# Mutating an antibody Fv against STARD5

The target is bovine StAR-related lipid transfer protein 5 (STARD5).

Target sequence: MDLATAAQVSEAVAEKMLQYRRDKSGWKICREGNGVSVSWRPSVEFPGNLYKGEGIVNGTPEQVWDCVKPLAGTLRAQWDENVNSFEIIESLTDTLLFSRTTTPSAVMKLISPRDFVDLILVRTYEDGTISSNAANVEHPSCPPNPAYVRGFNHPCGCFCEPLPGEPNKTSLVTFFQTDLSGYLPQSVVDSFFPRSMAGFYANLEKAVKKFFG

Starting Fv, with VH and VL each numbered sequentially: VH: QVQLQESGPGLVRPSQTLSLTCTVSGYSISSGYSWSWVRQPPGRGLEWIGYIYYSGSTTYNPSLKSRVTMLRDTSKNQFSLRLSSVTAADTAVYYCARLEVTFRGTVYFDYWGQGSLVTVSS VL: DIQMTQSPSSLSASVGDRVTITCRASQDISSYLNWYQQKPGKAPKLLIYRASSLQSGVPSRFSGSGSGTDFTFTISSLQPEDIATYYCQQSYSTPYTFGQGTKVEIK

In silico complex, binder last:
């Protein structure tokens, strides 16, 4: 996929992410605690849920971004228990790239390892917000691998937002709508994502302190 | 309902410039999508010429890039094609078309004009 | 540029017959391939996108399959209104390119 095509596809992904960020209606809280809120609504993209995580992280926006960014030099795989590996397959620009992410088994091995192939765009905004915008794409260098179940990310990512007057705190809003594929009970899927998202924020807090503190 | 309509001269002399305009109704060309030209020589296949993105940037087929210019007039909701130094090989039905690009990497032409035959002849 | 080669260039079949058209790409394009129908004097109409997905309003007798370099378009039971030329088009990379077309006629 050339730069011209990928730029347009990633623009469509980023526009969806902005729509999710701006839409205040229809969200149901499914998990709340320790300064983190996880909400859901039915996805319009597949027969599953769109999840939103909201939390304040003790760290500067730059520190938090270095821990979560889906770019070269990320710390993400060092601390995120749901990311076994993050590999850049092809970079079109410094902020537009193809990646392969692998996940470990989860839920007492009920969820076997997945891999995800995504097109990723990073945007910056005038207020200092940085967003990641990712969605499933096919890439000839990453055909299905029988060691993994090929998952499917519908538009997902995060908004890493400065808090006015609070330079050492960051608002992190996350969106996930992931088809894990395979034959999984819906109840397992519905409990996994809220728990994993809450755990993500807790582990991120520890990671920021470990790497920058 | 989105509609596209080509307009312009049906006859152009060799070495001159072919000019066509596409008028779009039912959607603002500055609000989304890519706005394309595709041509079809009589009895032959389709050739993509290029598009203008809704933000104004252009991408052209490399085989034609040296001779092609595409512009838009957002106040009239129109986009245009200029093809310079034409020869008989440029005789074709010219279509304007909307290029849909989705976040799933799906790229296709969803709305087409009727087509306008342009003959290059002395 | 990615070359798209269709086979056959034309075919003739009876109403109710199964019709198969193939398209080959000169490089791996994953599943980024579309199929269009063009009736005489008309603009092309999208039937299938991303190799196998049926466009809204298109009859279920039309289908597509394949990935990588080899793709197949099928009409399960040919109808009189299906007389047209069919084109594949790769959407993997610019310039977006079309096959040379397959003309389908009724015997």
């Amino acid at each position: 996929m050339d730069l011209a095509t990928a730029a347009q596809v990633s623009e469509a992904v980023a526009e969806k992410m902005l729509q999710y960020r701006r839409d205040k209606s229809g969200w149901k809280i499914c998990r709340e605690g320790n300064g983190v809120s996880v909400s859901w609504r039915p996805s319009v993209e597949f027969p599953g849920n769109l999840y939103k995580g909201e939390g304040i992280v003790n760290g500067t926006p730059e520190q938090v971004w270095d821990c979560v960014k889906p770019l070269a030099g990320t710390l993400r795989a060092q601390w995120d228990e749901n990311v076994n590996s993050f590999e850049i397959i092809e970079s079109l620009t410094d902020t537009l790239l193809f990646s392969r992410t692998t996940t470990p088994s989860a839920v007492m091995k009920l969820i076997s390892p997945r891999d995800f192939v995504d097109l990723i765009l990073v945007r910056t905004y005038e207020d200092g917000t940085i967003s990641s915008n990712a969605a499933n794409v096919e890439h000839p260098s990453c055909p299905p691998n029988p060691a993994y179940v090929r998952g499917f990310n519908h538009p997902c990512g995060c908004f890493c937002e400065p808090l006015p007057g609070e330079p050492n705190k960051t608002s992190l809003v996350t969106f996930f709508q992931t088809d894990l594929s395979g034959y999984l009970p819906q109840s397992v899927v519905d409990s996994f994502f809220p728990r994993s998202m809450a755990g993500f924020y807790a582990n991120l807090e520890k990671a920021v302190k470990k790497f920058f503190g | 309902q989105v509609q596209l309509q080509e307009s312009g001269p049906g006859l152009v002399r060799p070495s001159q410039t072919l000019s066509l305009t596409c008028t779009v109704s039912g959607y603002s060309i500055s609000s989304g999508y890519s706005w394309s030209w595709v041509r079809q020589p009589p009895g032959r296949g389709l050739e993509w010429i290029g598009y203008i993105y809704y933000s104004g940037s252009t991408t052209y087929n490399p085989s034609l890039k040296s001779r092609v210019t595409m512009l838009r007039d957002t106040s009239k909701n129109q986009f245009s094609l200029r093809l310079s130094s034409v020869t008989a090989a440029d005789t074709a039905v010219y279509y304007c078309a909307r290029l849909e690009v989705t976040f799933r990497g799906t790229v296709y032409f969803d709305y087409w004009g009727q087509g306008s035959l342009v003959t290059v002849s002395s | 540029d990615i070359q798209m080669t269709q086979s056959p260039s034309s075919l003739s079949a009876s109403v109710g017959d199964r019709v198969t058209i193939t398209c080959r790409a000169s490089q791996d394009i994953s599943s980024y391939l579309n199929w269009y129908q063009q009736k005489p004097g008309k603009a092309p109409k999208l039937l299938i996108y991303r190799a196998s997905s049926l466009q809204s309003g298109v009859p279920s007798r039309f289908s597509g399959s394949g990935s990588g370099t080899d793709f197949t378009f099928t009409i399960s039971s040919l109808q009189p209104e299906d007389i047209a030329t069919y084109y594949c088009q790769q959407s993997y990379s610019t310039p977006y390119t079309f096959g040379q077309g397959t003309k389908v006629e009724i015997k």

None of these binders has been made or assayed, and all structures and binding effects are predictions.

Design 1. Mutating VL Tyr92 to Trp in CDR-L3 leaves predicted affinity about the same. Both rings rest against target Met1 and Pro140. Trp also reaches target His139 but gives up the hydrogen bond to the Met1 backbone, which may be an even trade. The starting Fv remains the baseline.

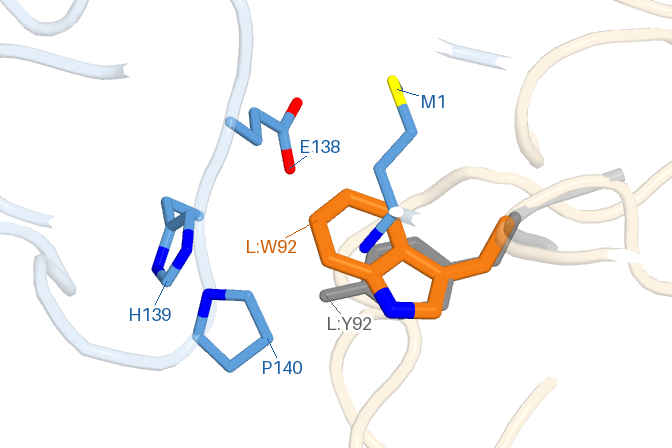
VL Tyr92 to Trp, with the old side chain in gray, the new one in orange, and target Met1, Glu138, His139 and Pro140 in blue. The close-ups each come from a single predicted structure, whose polar contacts are dashed; the text counts only contacts that most of the models share.

Design 2. VH Phe103 to Leu in CDR-H3, together with VL Tyr96 to Trp in CDR-L3, ranks far worse. Leu keeps the contacts with target Ala12, Val13, Lys16 and Pro155 but no longer reaches Glu45. Trp still hydrogen-bonds to target Thr5 and now packs against it too. The pose shifts, and both the VH Tyr51 hydrogen bond to target Gln8 and the VH Arg104 salt bridge to target Glu45 disappear. Neither mutation is kept.

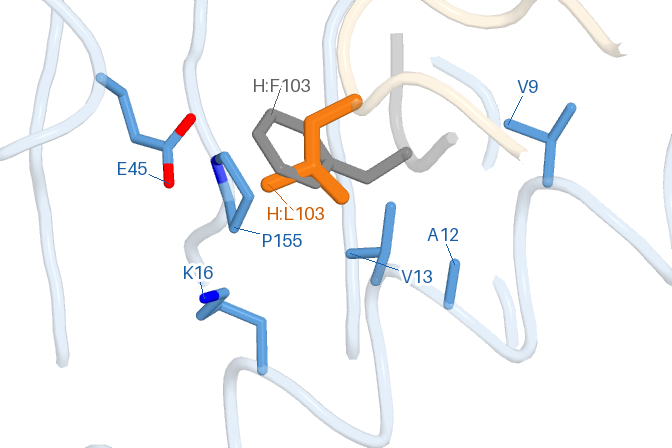
VH Phe103 to Leu beside target Ala12, Val13, Lys16, Glu45 and Pro155.

Design 3. With VH Phe103 to Leu and VH Thr106 to Val, both in CDR-H3, predicted affinity is essentially unchanged. Leu makes the same contacts as in design 2, and the salt bridge to target Glu45 is again lost. Neither residue at VH 106 has a stable target contact. Leu thus appears tolerated, which points to the bulkier VL Trp96 as the likely problem in design 2. The baseline stands.

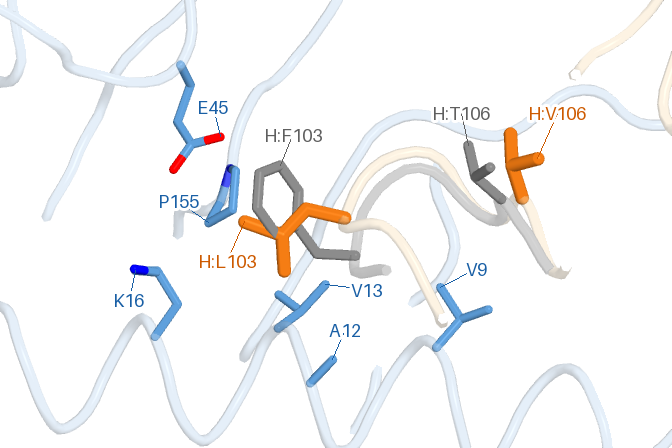
VH Phe103 to Leu and VH Thr106 to Val, with target Val9, Ala12, Val13, Lys16, Glu45 and Pro155.

Design 4. Pairing VH Phe103 to Leu with VH Arg104 to Phe is expected to enhance affinity. Leu again covers target Ala12, Val13, Lys16 and Pro155. VH 104 gives up its salt bridge and backbone hydrogen bond to target Glu45, and the new ring only grazes target Asn136 and Val137. Comparison with design 3 suggests that the ring is responsible, although such light contacts do not explain the gain. This becomes the baseline.

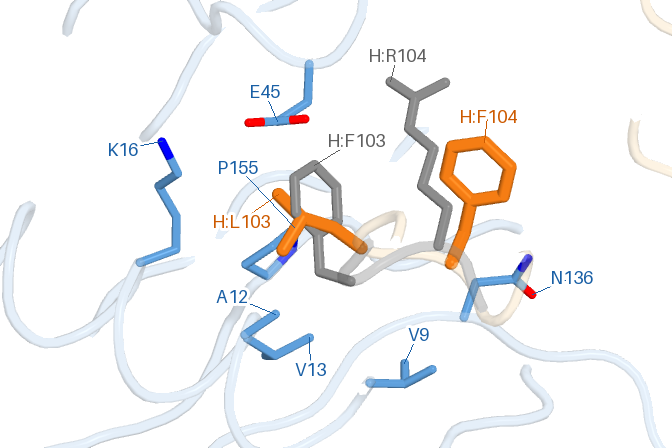
VH Phe103 to Leu and VH Arg104 to Phe, with target Ala12, Val13, Lys16, Glu45, Asn136 and Pro155.

Design 5. VL Ser30 to Lys in CDR-L1 and VL Ser93 to Tyr in CDR-L3 make predicted affinity fall sharply. In the baseline, VL Ser30 lies against target Glu138, while VL Ser93 touches target Asp2 and hydrogen-bonds to its backbone. The mutant cannot be placed reliably, so its contacts are unknown. These sites may lack room for large side chains, but neither mutation can be singled out. Both are dropped.

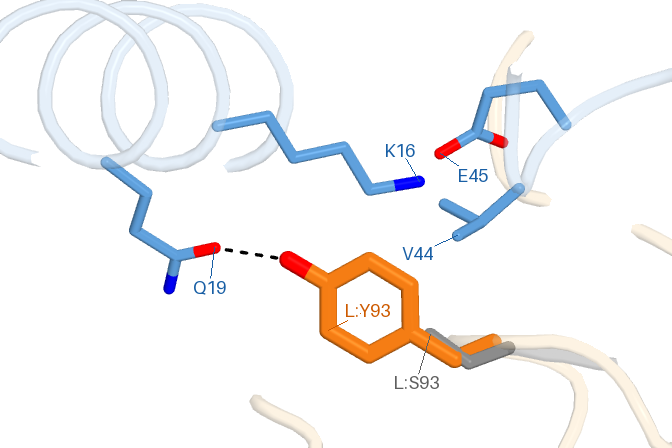
VL Ser93 to Tyr, with the old binder superimposed on the new pose and target Lys16, Gln19, Val44 and Glu45 drawn.

Design 6. The combination of VH Phe104 to Tyr and VL Ser31 to Asn in CDR-L1 ranks slightly better. Where Phe only brushes the surface, Tyr settles against target Ala135, Asn136, Phe152, His154 and Pro155 and hydrogen-bonds to His154. Its hydroxyl plausibly anchors the ring. Asn still touches target Glu138 but loses both of serine's hydrogen bonds to it, and VL Ser93 loses its bond to the target Asp2 backbone. These losses may offset part of the gain. Both mutations enter the baseline.

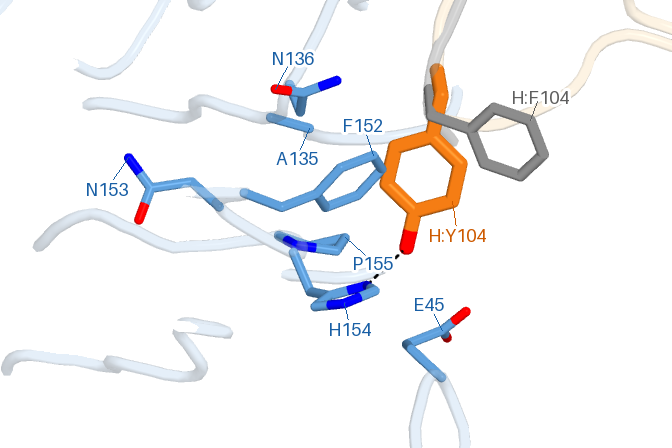
VH Phe104 to Tyr among target Ala135, Asn136, Phe152, His154 and Pro155.

Design 7. VH Ser34 to Gln in CDR-H1, VH Tyr51 to Trp in CDR-H2 and VH Tyr104 to Leu are together expected to reduce affinity greatly. No trustworthy pose emerges. The first two mutations enlarge residues next to target Gln8, and the third removes the ring and hydroxyl that engage target His154. Crowding and the loss of an anchor are both plausible causes. The baseline is unchanged.

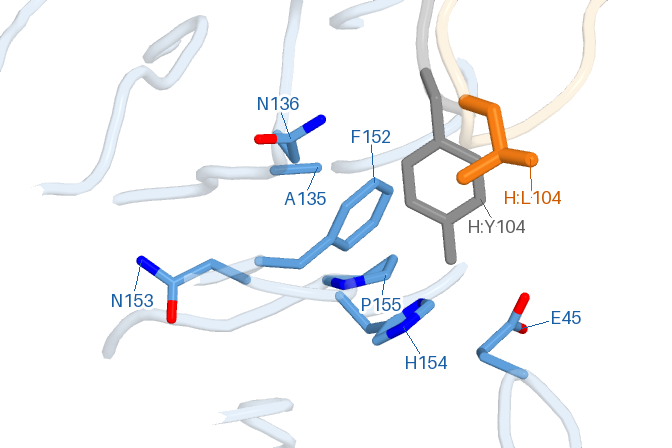
VH Tyr104 to Leu with target Ala135, Asn136, Phe152, His154 and Pro155.

Design 8. With VH Thr102 to Lys in CDR-H3, VL Asn31 to Ser and VL Tyr92 to Trp, predicted affinity rises. Ser recovers both hydrogen bonds to target Glu138. Trp contacts target Met1, Phe98, His139 and Pro140, with a backbone-to-backbone hydrogen bond to Met1. Lys, like Thr, only skims target Val9. Target Asp2 loses its hydrogen bonds to VL Thr94 and gains one to VH Tyr51. The restored serine bonds are a plausible source of the improvement, since Trp alone is neutral in design 1. All three mutations join the baseline.

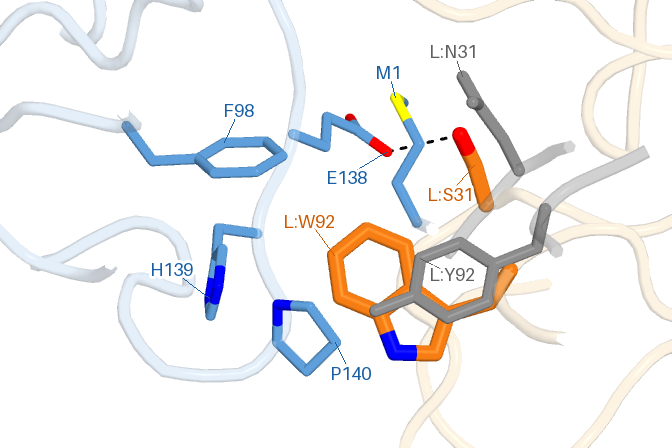
VL Tyr92 to Trp and VL Asn31 to Ser, with target Met1, Phe98, Glu138, His139 and Pro140.

Design 9. VL Thr94 to Lys plus VL Tyr96 to Gln, both in CDR-L3, ranks far worse. Lys adds a salt bridge to target Asp2 and a hydrogen bond to target Thr5, but Gln loses tyrosine's bond to Thr5 and finds no lasting contact. VH Val101 also leaves target Thr5, and VL Arg50 loses its salt bridge to target Glu138. Taken with design 2, this suggests that Tyr fits VL 96 particularly well, though that position never changes alone. The pair is discarded.

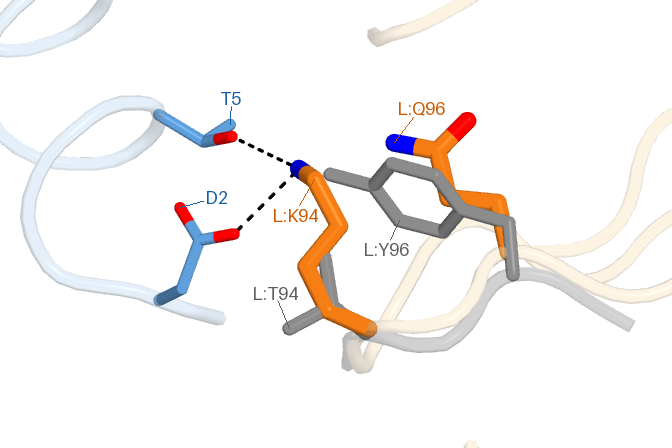
VL Thr94 to Lys and VL Tyr96 to Gln beside target Asp2 and Thr5.

Design 10. After VH Gly105 to Phe in CDR-H3 and VL Trp92 to Leu, predicted affinity falls. Phe packs against target Met1, Thr5, Ala6 and Val137, where Gly makes only faint contact. Leu keeps target Met1 and Pro140 but loses Phe98, His139 and the backbone hydrogen bond. VH Leu103 also comes off target Ala12, and VH Tyr54 loses its bond to target Glu11. The added ring may displace its neighbors, or VL 92 may need an aromatic residue. The baseline holds.

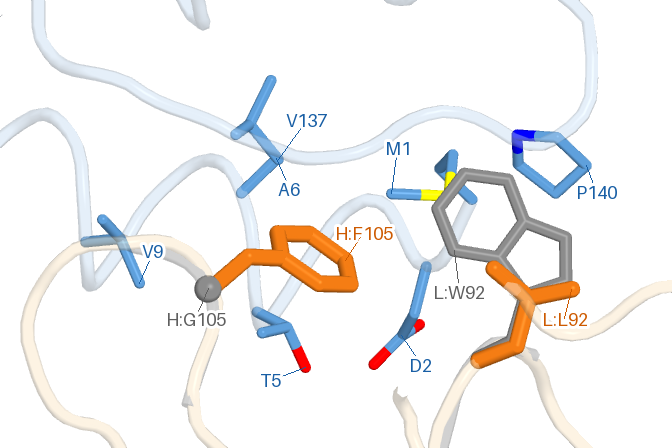
VL Trp92 to Leu and VH Gly105 to Phe, with target Met1, Thr5, Ala6, Val137 and Pro140.

Design 11. Combining VH Ser55 to Arg in CDR-H2, VH Lys102 to Thr and VL Gln55 to Glu in CDR-L2 is expected to reduce affinity. Unlike Ser, Arg reaches the target, forming a salt bridge with Glu15, but it also approaches target Arg123, whose like charge may cancel the benefit. VH 102 still only grazes target Val9, and VL 55 has no stable contact before or after. None of the three is kept.

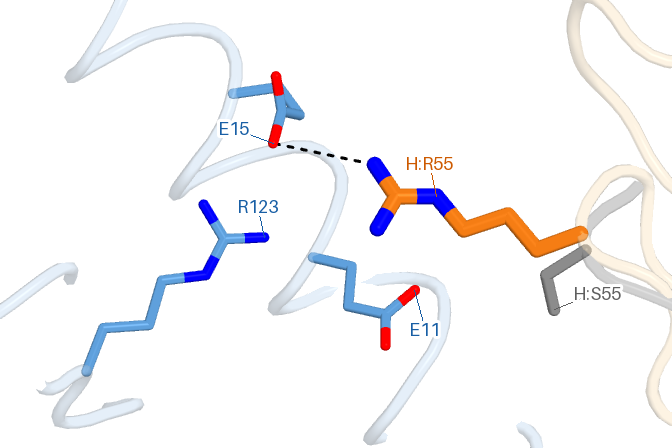
VH Ser55 to Arg near target Glu11, Glu15 and Arg123, with the old binder superimposed on the new pose.

Design 12. A design carrying VH Lys102 to Thr, VL Gln55 to Glu and VL Trp92 to Tyr ranks better. Tyr gives up target Phe98 and His139 but holds Met1 and Pro140 and hydrogen-bonds to the Met1 backbone. Thr lightly touches target Val9 and Ala12, while Glu makes no stable contact. Elsewhere, VH Ser34 and VH Tyr51 gain hydrogen bonds to target Gln8, as does VL Ser93 to the target Asp2 backbone. VH Tyr51 lets go of target Asp2 and Ala4. The rearranged bonds may help, but contacts at the mutated sites do not explain the gain. This becomes the baseline.

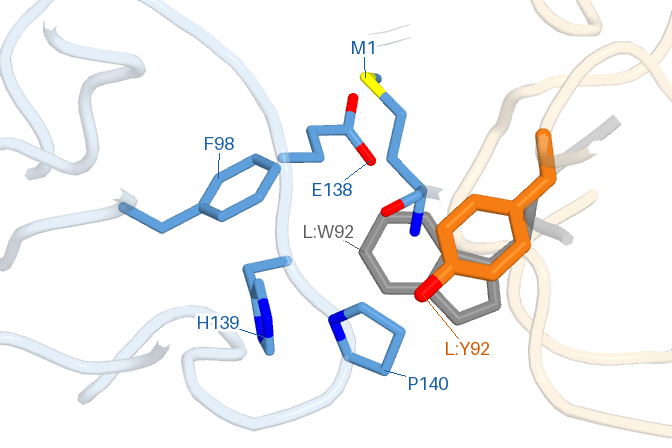
VL Trp92 to Tyr with target Met1, Phe98, Glu138, His139 and Pro140.

Design 13. VH Ser55 to Arg with VH Thr102 to Lys lowers predicted affinity. Arg now forms a salt bridge with target Glu11, again close to target Arg123, and Lys has only a glancing contact with target Val9. Repulsion may contribute, as in design 11, though the two added charges cannot be judged separately. The baseline stays.

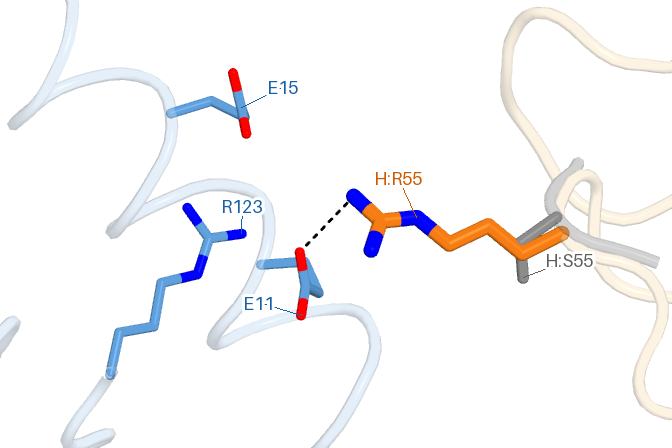
VH Ser55 to Arg with target Glu11, Glu15 and Arg123.

Design 14. VH Tyr54 to His and VH Ser55 to Arg in CDR-H2, with VH Glu100 to Gln in CDR-H3, leave the ranking about level. His loses tyrosine's hydrogen bond to target Glu11, while Arg bridges both target Glu11 and Glu15, still near Arg123. VH 100 has no stable target contact in either form. The double salt bridge may just balance the lost bond and the repulsion. The mutations are not adopted.

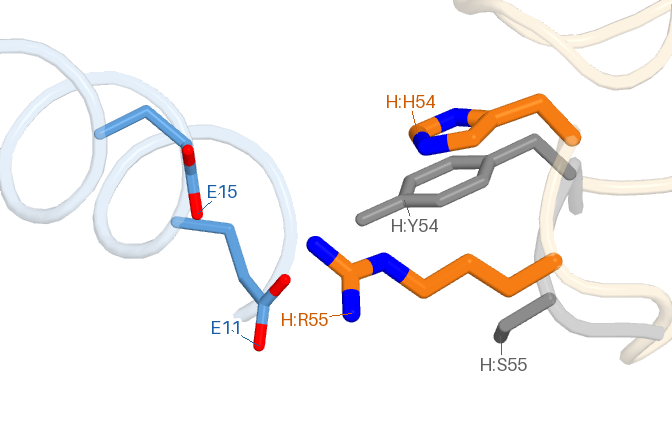
VH Ser55 to Arg and VH Tyr54 to His beside target Glu11 and Glu15.

Design 12 is the best overall. It ranks far better than the starting Fv and has a confidently predicted interface. Its net mutations are VH Phe103 to Leu, VH Arg104 to Tyr and VL Gln55 to Glu.

Final sequence: VH: QVQLQESGPGLVRPSQTLSLTCTVSGYSISSGYSWSWVRQPPGRGLEWIGYIYYSGSTTYNPSLKSRVTMLRDTSKNQFSLRLSSVTAADTAVYYCARLEVTLYGTVYFDYWGQGSLVTVSS VL: DIQMTQSPSSLSASVGDRVTITCRASQDISSYLNWYQQKPGKAPKLLIYRASSLESGVPSRFSGSGSGTDFTFTISSLQPEDIATYYCQQSYSTPYTFGQGTKVEIK

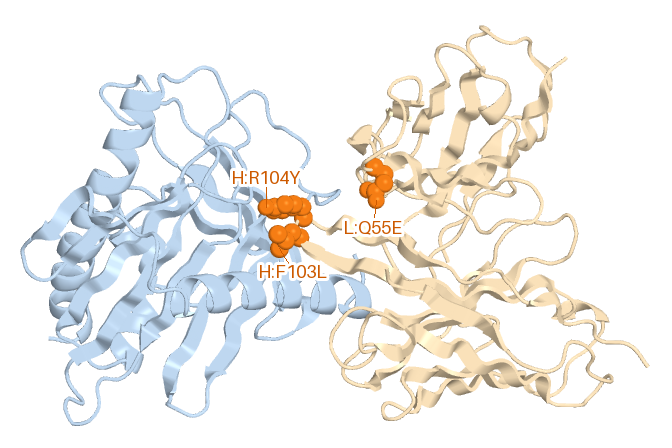
The final complex, with the target in pale blue, the binder in pale orange and side chains that differ from the start as orange spheres.

Against STARD5, the predictions favor a hydrophobic Leu or Phe at VH 103, over target Ala12 and Val13, and an aromatic residue at VH 104, preferably a Tyr that reaches target His154. Along the target's N-terminal helix they favor hydrogen-bonding side chains: VH Ser34 and Tyr51 for target Gln8, VH Tyr53 and Tyr54 for target Glu11, and VL Tyr96 for target Thr5. The target's loops are best met by small hydroxyl residues, with VL Ser30 and Ser31 at target Glu138 and VL Ser93 and Thr94 at target Asp2. Aromatic rings at VL 32 and 92 cover target Met1.

The predictions give no reason to add Lys or Arg just to make a salt bridge, particularly near target Arg123. They also disfavor designs that enlarge VH 34, 51 or 105, enlarge VL 30 or 93, or replace VL Tyr96, although each of these cautions rests on mutations made in combination.